Target, an SCP2 domain-containing protein from Bacillaceae: MREYLEKVVDQCETRYHLQLLFPDTPFVLHFQCGTSGHSLSISNKGCNVLPDPHPDPNLTITAGDVRRLIALLEGNERLTSLVDKKEIEVRGGYRHLLFAESVLWLTRFHMVEPVSV

Starting binder, a nanobody: QVQLQESGGGLVQAGGSLRLSCTTSGFTFSEAAGSWFRQAPGEEREFVGAINTSGSKTYYADSVKGRFTISRDNAKNTFYLQMNSLKTEDTAVYYCAAFTLADYYLSYGGGPPYWGQGTQVTVSS

Co-folded model of the target and the binder:
């Protein structure tokens, strides 16, 4: 799971148009499967996988099967699609859900930067 | 309706200063990033600089670094471009543009930003 999170971090750090839209205060996204948990921090100061799970994430994504989280991180599934199919659970506010889906979806493809900005 | 309106353009002598404003409406300004572009006659549009949603980070083209400053006032829904030490090669129509994360998401990162009509800046020697 960690290697897939590092790919999301790489996309977040190389796509400067996306970085223009990141908050000053870190948005913390936590992924949980069984006893395994990883937190991703997203801000205009940088993106990284945290060394330890954050105690108070903005959004928690929980799956019983790690392959669901991998499908999400690989960009094979939308976050809201997995929630609707009840293959993952999400804890947090709806605005935080929308932010997370936008970031995870936009980092799923190695898309060319827009011509303008 | 989303609207961006540039103002503050005009004629200025080389070495002079000018401040452009971009007043916006029709979207949540605090969620938008802003950018400035310019286009001289017969040339392609050139990136000038950008500012993030909070105003804490700015980016500039090498040709304007140290001379131009981008800022924003979220209370007035306005982006600014302060242009100092102007050169004749800065003569162009200057455009402001804005975009949000939602616009980016809906277009897979390639959606059209909102654009102003442009304001002419002419730098005489």
């Amino acid at each position: 799971m960690r290697e897939y999170l590092e790919k999301v971090v790489d996309q977040c750090e190389t796509r400067y148009h996306l970085q223009l839209l990141f908050p000053d205060t870190p948005f913390v996204l936590h992924f949980q499967c069984g006893t395994s948990g990883h937190s991703l921090s997203i801000s205009n100061k940088g993106c990284n996988v945290l060394p330890d799970p954050h105690p108070d994430p903005n959004l928690t994504i929980t799956a019983g099967d790690v392959r669901r989280l991998i499908a999400l991180l690989e960009g094979n599934e939308r976050l809201t699609s997995l929630v609707d199919k009840k293959e993952i659970e999400v804890r947090g506010g709806y605005r935080h859900l929308l932010f997370a889906e936008s970031v995870l979806w936009l980092t799923r493809f190695h898309m060319v930067e827009p011509v303008s900005v | 309706q989303v609207q961006l309106q540039e103002s503050g353009g005009g004629l200025v002598q080389a070495g002079g200063s000018l401040r452009l404003s971009c007043t916006t409406s029709g979207f949540t300004f605090s969620e938008a990033a802003g950018s400035w572009f310019r286009q001289a006659p017969g040339e392609e549009r050139e990136f000038v600089g950008a500012i993030n949603t909070s105003g804490s980070k700015t980016y500039y083209a090498d040709s304007v670094k140290g001379r131009f400053t981008i800022s924003r006032d979220n209370a007035k829904n306005t982006f600014y471009l302060q242009m100092n030490s102007l050169k004749t090669e800065d003569t162009a129509v200057y455009y402001c543009a804005a975009f949000t994360l939602a616009d980016y998401y809906l277009s897979y990162g390639g959606g059209p930003p909102y654009w102003g009509q442009g304001t002419q800046v002419t730098v005489s020697s």

The target site is largely helical. Leu20 and Leu21 form a hydrophobic patch, bordered by polar Asp24 and Asn44, while another stretch presents Glu101, Ser102 and Trp105. Residues are numbered sequentially along each chain, without an antibody numbering scheme.

All structures are model-generated, and binding effects are predicted by scoring them, not measured. Each round alters the running best binder, and its substitutions carry forward only if they improve on it.

## Round 1: position 102

Alanine 102 to arginine changes a CDR3 residue with no stable target contact. The modelled interaction gets stronger, and this becomes the running best. Arg102 forms a salt bridge with target Glu101 and a hydrogen bond with target Ser102, probably because its long, positive side chain reaches groups alanine cannot.

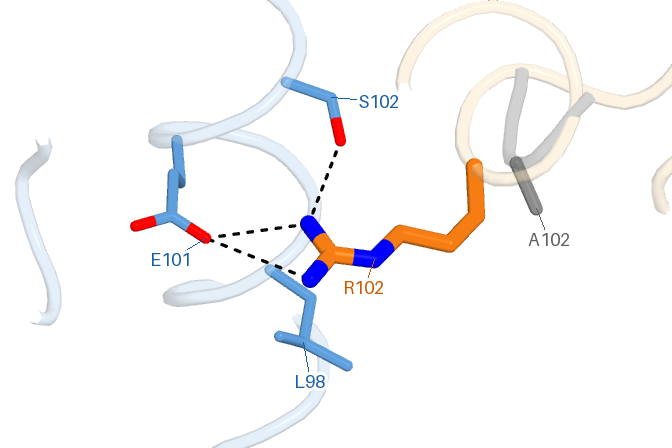
Alanine 102 (old, gray) to arginine (new, orange), with target Leu98, Glu101 and Ser102 (blue). Throughout, dashed lines are the polar contacts of just the one model drawn; the discussion ignores those that don't recur across predictions.

## Round 2: positions 33, 56, 99

Alanine 33 to proline, serine 56 to glycine and phenylalanine 99 to tyrosine come together. Ala33 and Phe99 touch the target's leucine patch; Ser56 hydrogen-bonds to its Asp24 and Asn44. The variant scores far below the running best. No reliable complex emerges, leaving the cause open.

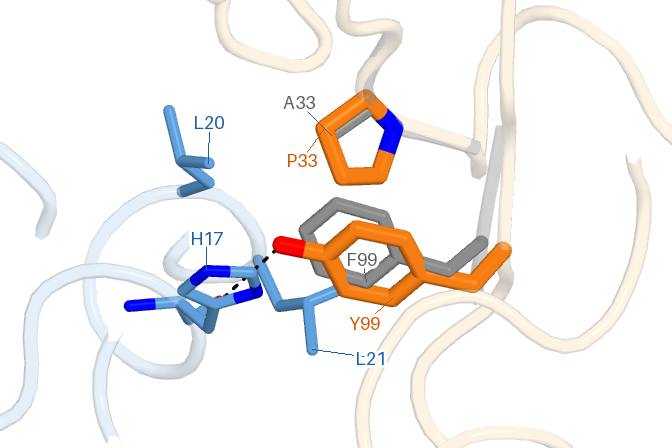
Phenylalanine 99 to tyrosine and alanine 33 to proline, with target His17, Leu20 and Leu21.

## Round 3: position 101

Leucine 101 to phenylalanine enlarges a side chain resting against target Leu21, Phe99 and Ser102. The modelled interaction gets much weaker. The ring adds target Phe22 and Leu106 as partners, but binder Arg102 loses its salt bridge and Tyr105 some packing. The bulk seems to displace useful neighbours.

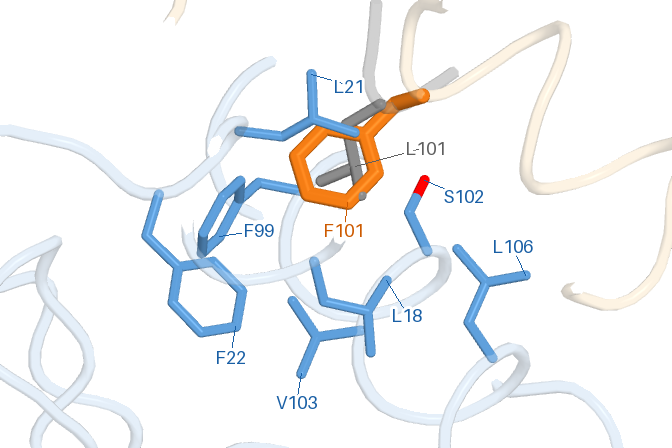
Leucine 101 to phenylalanine, with target Leu21, Phe22, Phe99 and Leu106.

## Round 4: positions 53, 102, 108

This round combines threonine 53 to proline, arginine 102 to serine and tyrosine 108 to phenylalanine. Thr53 shares a backbone hydrogen bond with target Leu20, Arg102 holds the salt bridge, and Tyr108 grazes the target. The result scores far lower, with no dependable placement. Losing arginine's charge or the backbone NH at 53 could contribute.

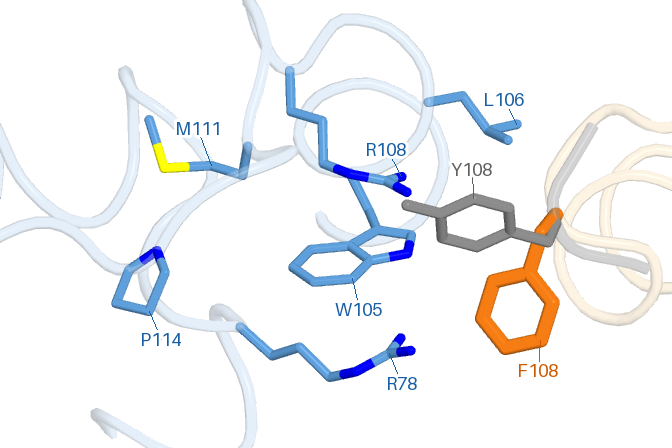
Tyrosine 108 to phenylalanine, with target Trp105, Leu106 and Met111.

## Round 5: positions 53, 56, 99

Threonine 53 to valine, serine 56 to asparagine and phenylalanine 99 to tyrosine alter two contacts with the leucine patch and one with target Asp24 and Asn44. The design scores above the running best and replaces it. Val53 and Asn56 keep their predecessors' contacts, while Tyr99 hydrogen-bonds to the backbone of target His17. That bond may help, though no substitution is tested alone.

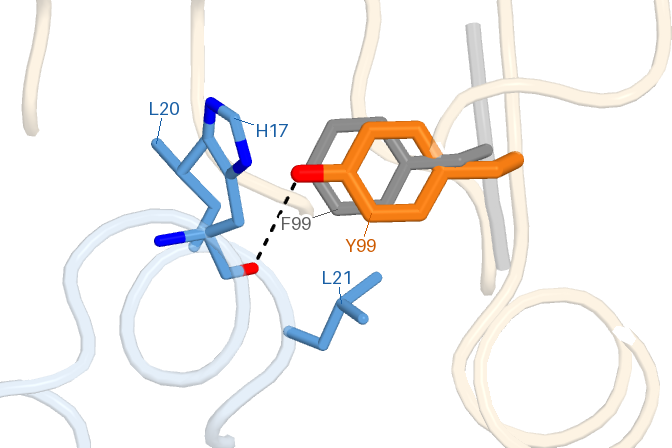
Phenylalanine 99 to tyrosine, with target His17, Leu20 and Leu21.

## Round 6: position 52

Asparagine 52 to isoleucine makes a residue lying against target Leu20 hydrophobic. A much weaker modelled interaction follows. Ile52 still touches Leu20, and binder Ala33 gains target Leu21, so the contacts do not explain the drop.

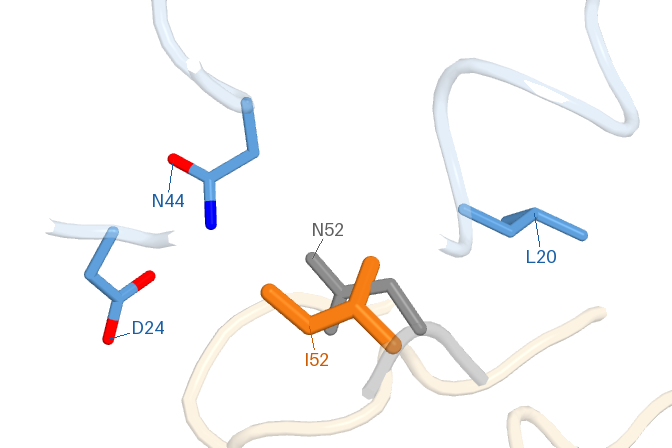
Asparagine 52 to isoleucine, with target Leu20, Asp24 and Asn44.

## Round 7: positions 99, 105, 111

The substitutions are tyrosine 99 to arginine, tyrosine 105 to asparagine and glycine 111 to arginine. Tyr99 bonds to target His17, Tyr105 bonds to target Arg78 and lies against Trp105, and Gly111 brushes target Pro114. The variant scores far below the running best. The binder shifts, its Asn105 and Arg111 find no stable partners, and its Glu31 and Arg102 lose their salt bridges. Removing the ring at 105 may cost an anchor.

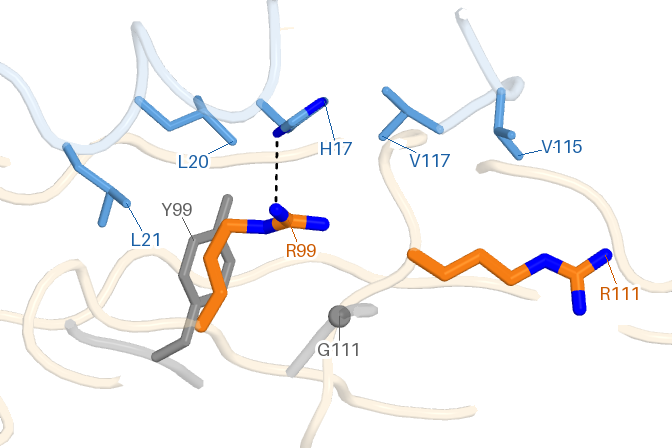
Tyrosine 99 and glycine 111 to arginine, with target His17, Leu21 and Val117.

## Round 8: positions 59, 104, 105

Tyrosine 59 to phenylalanine, tyrosine 104 to arginine and tyrosine 105 to histidine replace rings touching target Leu20, Leu21 and Trp105, respectively. The modelled interaction weakens sharply, and the binder's position becomes uncertain. A charge at 104 plausibly suits the surrounding target leucines poorly.

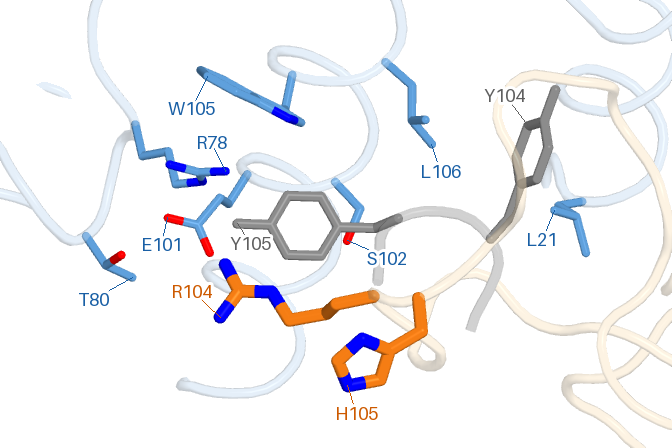
Tyrosine 104 to arginine and tyrosine 105 to histidine, overlaid on the earlier pose, with target Leu21, Arg78 and Trp105.

## Round 9: positions 53, 101, 108

Valine 53 to proline joins leucine 101 to phenylalanine and tyrosine 108 to phenylalanine. Val53 bonds to target Leu20, Leu101 touches target Leu21, and Tyr108 now bonds to target Arg78. This design scores far lower. Both new rings find packing partners, but Pro53 loses the backbone bond and binder Glu31 and Arg102 their salt bridges. Packing apparently cannot repay those losses.

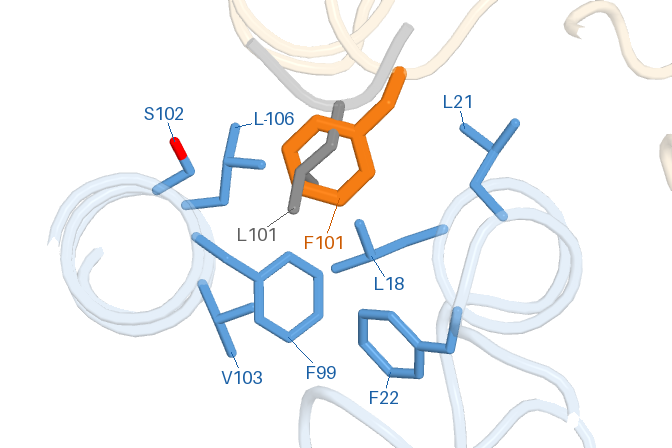
Leucine 101 to phenylalanine, with target Leu18, Leu21 and Phe99.

## Round 10: positions 52, 56, 106

Asparagine 52 to isoleucine returns, with asparagine 56 to serine and leucine 106 to tyrosine. Asn52 touches target Leu20, Asn56 bonds to target Asp24 and Asn44, and binder Leu106 has no stable partner. The modelled interaction strengthens, and all three are kept. Ile52 touches both Leu20 and Asn44, Ser56 bonds only to Asp24, and Tyr106 remains unengaged. Given round 6, context matters: perhaps the smaller serine makes room for isoleucine.

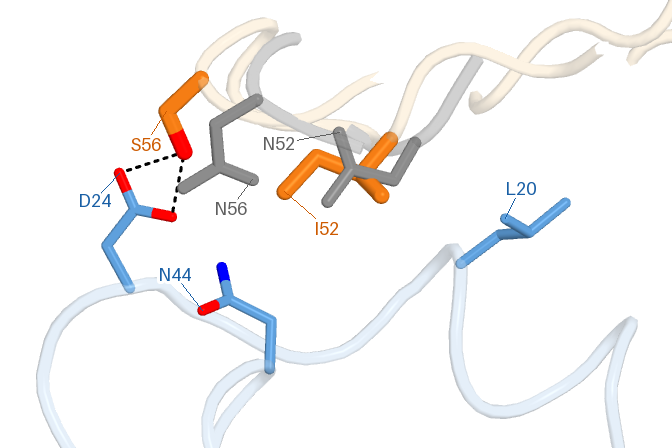
Asparagine 52 to isoleucine and asparagine 56 to serine, with target Leu20, Asp24 and Asn44.

## Round 11: positions 100, 105, 108

Threonine 100 to isoleucine accompanies tyrosine 105 to leucine and tyrosine 108 to leucine. Only Tyr105, against target Arg78 and Trp105, makes substantial contact. The variant falls far below the running best and cannot be placed reliably. Leucine lacks tyrosine's ring and hydroxyl, which probably matters most at 105.

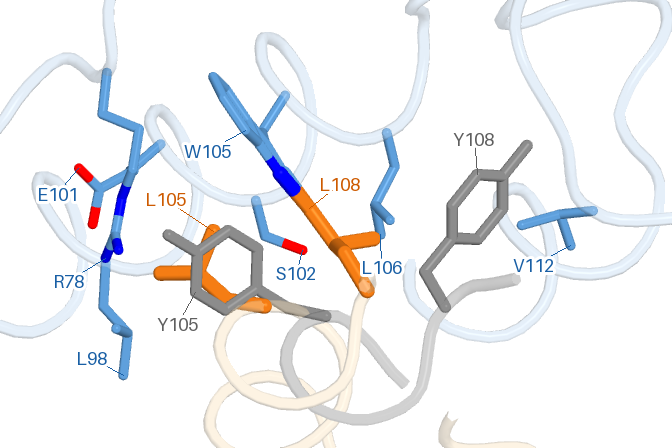
Tyrosines 105 and 108 to leucine, with target Arg78, Trp105 and Leu106.

## Round 12: position 34

Glycine 34 to alanine adds a methyl group at a CDR1 position without lasting target contact. Scoring higher, this becomes the running best. Ala34 only grazes target Leu20; elsewhere, binder Gly109 gains a backbone hydrogen bond to target Arg15, and binder Lys57 loses its bond to target Asn44. The benefit may be indirect, since alanine restricts backbone flexibility.

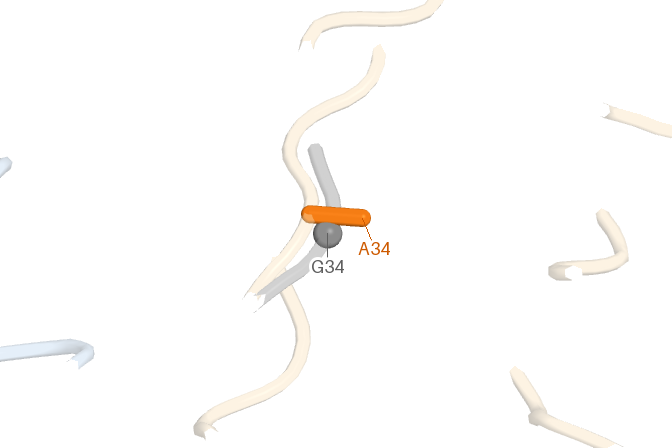
Glycine 34 to alanine, with no target residue close enough to draw.

## Round 13: positions 100, 104, 105

Next come threonine 100 to asparagine, tyrosine 104 to phenylalanine and tyrosine 105 to arginine. Thr100 skims target Leu21, Tyr104 now bonds to target Arg15 and Glu113, and Tyr105 to target Arg78. The modelled interaction is far weaker, without a trustworthy pose. Losing the hydroxyl at 104 or placing a positive charge near Arg78 could each hurt.

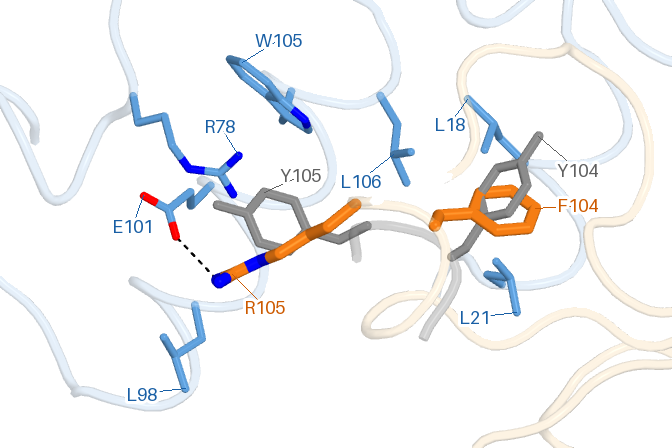
Tyrosine 105 to arginine and tyrosine 104 to phenylalanine, with target Leu21, Arg78 and Trp105.

## Round 14: position 52

Isoleucine 52 to valine shortens a side chain touching target Leu20 and Asn44. The variant scores about level with the running best, so isoleucine stays. Val52 retains only Leu20, while binder Lys57 regains its bond to Asn44, possibly an even trade.

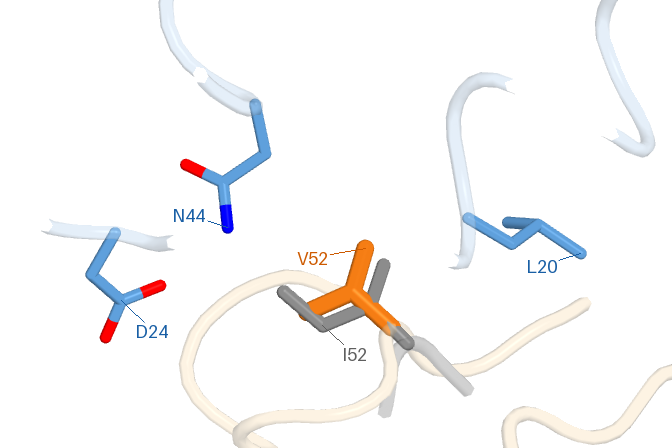
Isoleucine 52 to valine, with target Leu20, Asp24 and Asn44.

## Round 15: positions 52, 57, 105

Isoleucine 52 to methionine and lysine 57 to tyrosine change two neighbours of target Asn44, while tyrosine 105 to glutamate removes a ring contacting target Glu101 and Trp105. The design scores far lower and yields no convincing complex. Repulsion between the two glutamates is one possible cause.

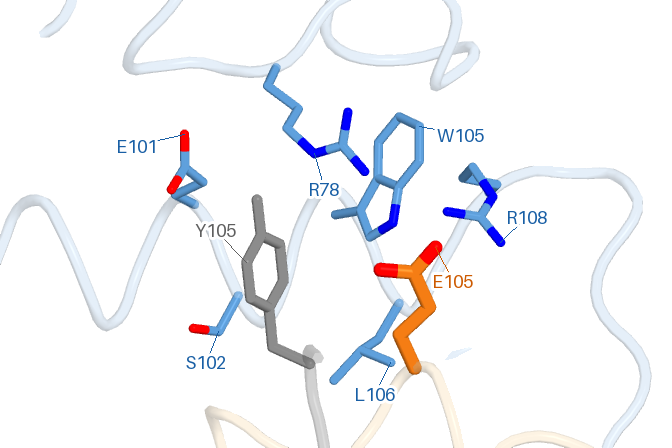
Tyrosine 105 to glutamate, overlaid on the earlier pose, with target Arg78, Glu101 and Trp105.

## Round 16: position 99

Tyrosine 99 to glutamine replaces a residue that now bonds to both backbone and side chain of target His17 and touches Leu21. The modelled interaction gets weaker. Gln99 keeps the backbone bond and packing but not the side-chain bond, and binder Tyr104 loses target Arg15. A rigid ring may position the polar group better.

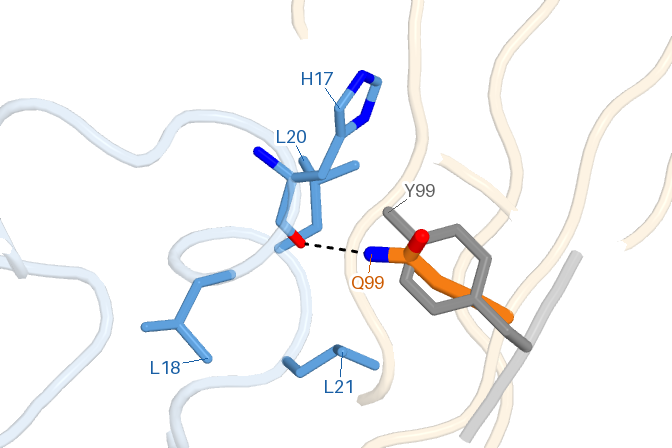
Tyrosine 99 to glutamine, with target His17 and Leu21.

## Round 17: position 50

Alanine 50 to phenylalanine puts a ring where a methyl group meets target Leu20. The variant scores far below the running best. Its placement is unresolved, but crowding is a likely cause.

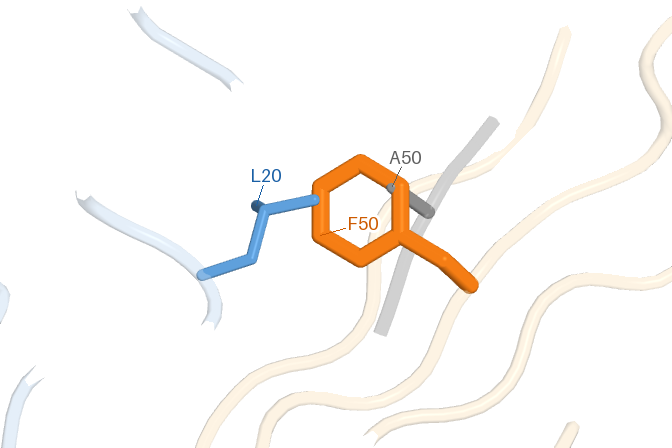
Alanine 50 to phenylalanine, with target Leu20.

## Round 18: position 50

Alanine 50 to leucine brings a branched side chain to the same contact with target Leu20. Again the modelled interaction is much weaker, with no reliable pose. Both results suggest that space here is tight.

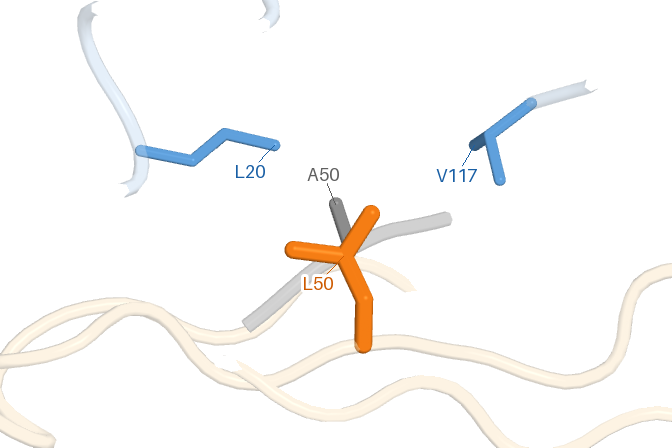
Alanine 50 to leucine, with target Leu20 and Val117.

## What the predictions favor

The overall best, from round 12, scores far above the start and has a confidently predicted interface: QVQLQESGGGLVQAGGSLRLSCTTSGFTFSEAAASWFRQAPGEEREFVGAIIVSGSKTYYADSVKGRFTISRDNAKNTFYLQMNSLKTEDTAVYYCAAYTLRDYYYSYGGGPPYWGQGTQVTVSS

It differs from the start at Ala34, Ile52, Val53, Tyr99, Arg102 and Tyr106.

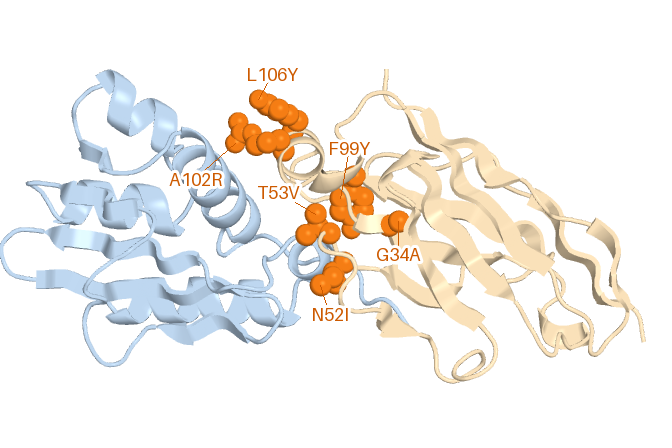
The final complex, with the target pale blue, the binder pale orange and changed side chains as orange spheres.

The predictions favor a binder that covers target Leu20 and Leu21 snugly, using a small Ala50, isoleucine or valine at 52 alongside Ser56, Val53 with its backbone hydrogen bond, and Leu101. Alanine is preferred to glycine at binder position 34.

Around that core, they favor matched polar contacts: Ser54 and Ser56 with target Asp24, Glu31 with target Arg95, and a positive Arg102 with target Glu101. Three binder tyrosines combine packing with hydrogen bonds: Tyr99 to target His17, Tyr104 to target Arg15 and Glu113, and Tyr105 to target Arg78.

They disfavor extra bulk at binder positions 50 and 101, glutamine at 99, and Ile52 introduced alone beside Asn56. Proline at 53 and replacements of Tyr104 or Tyr105 also look best avoided, although that evidence comes only from combined substitutions.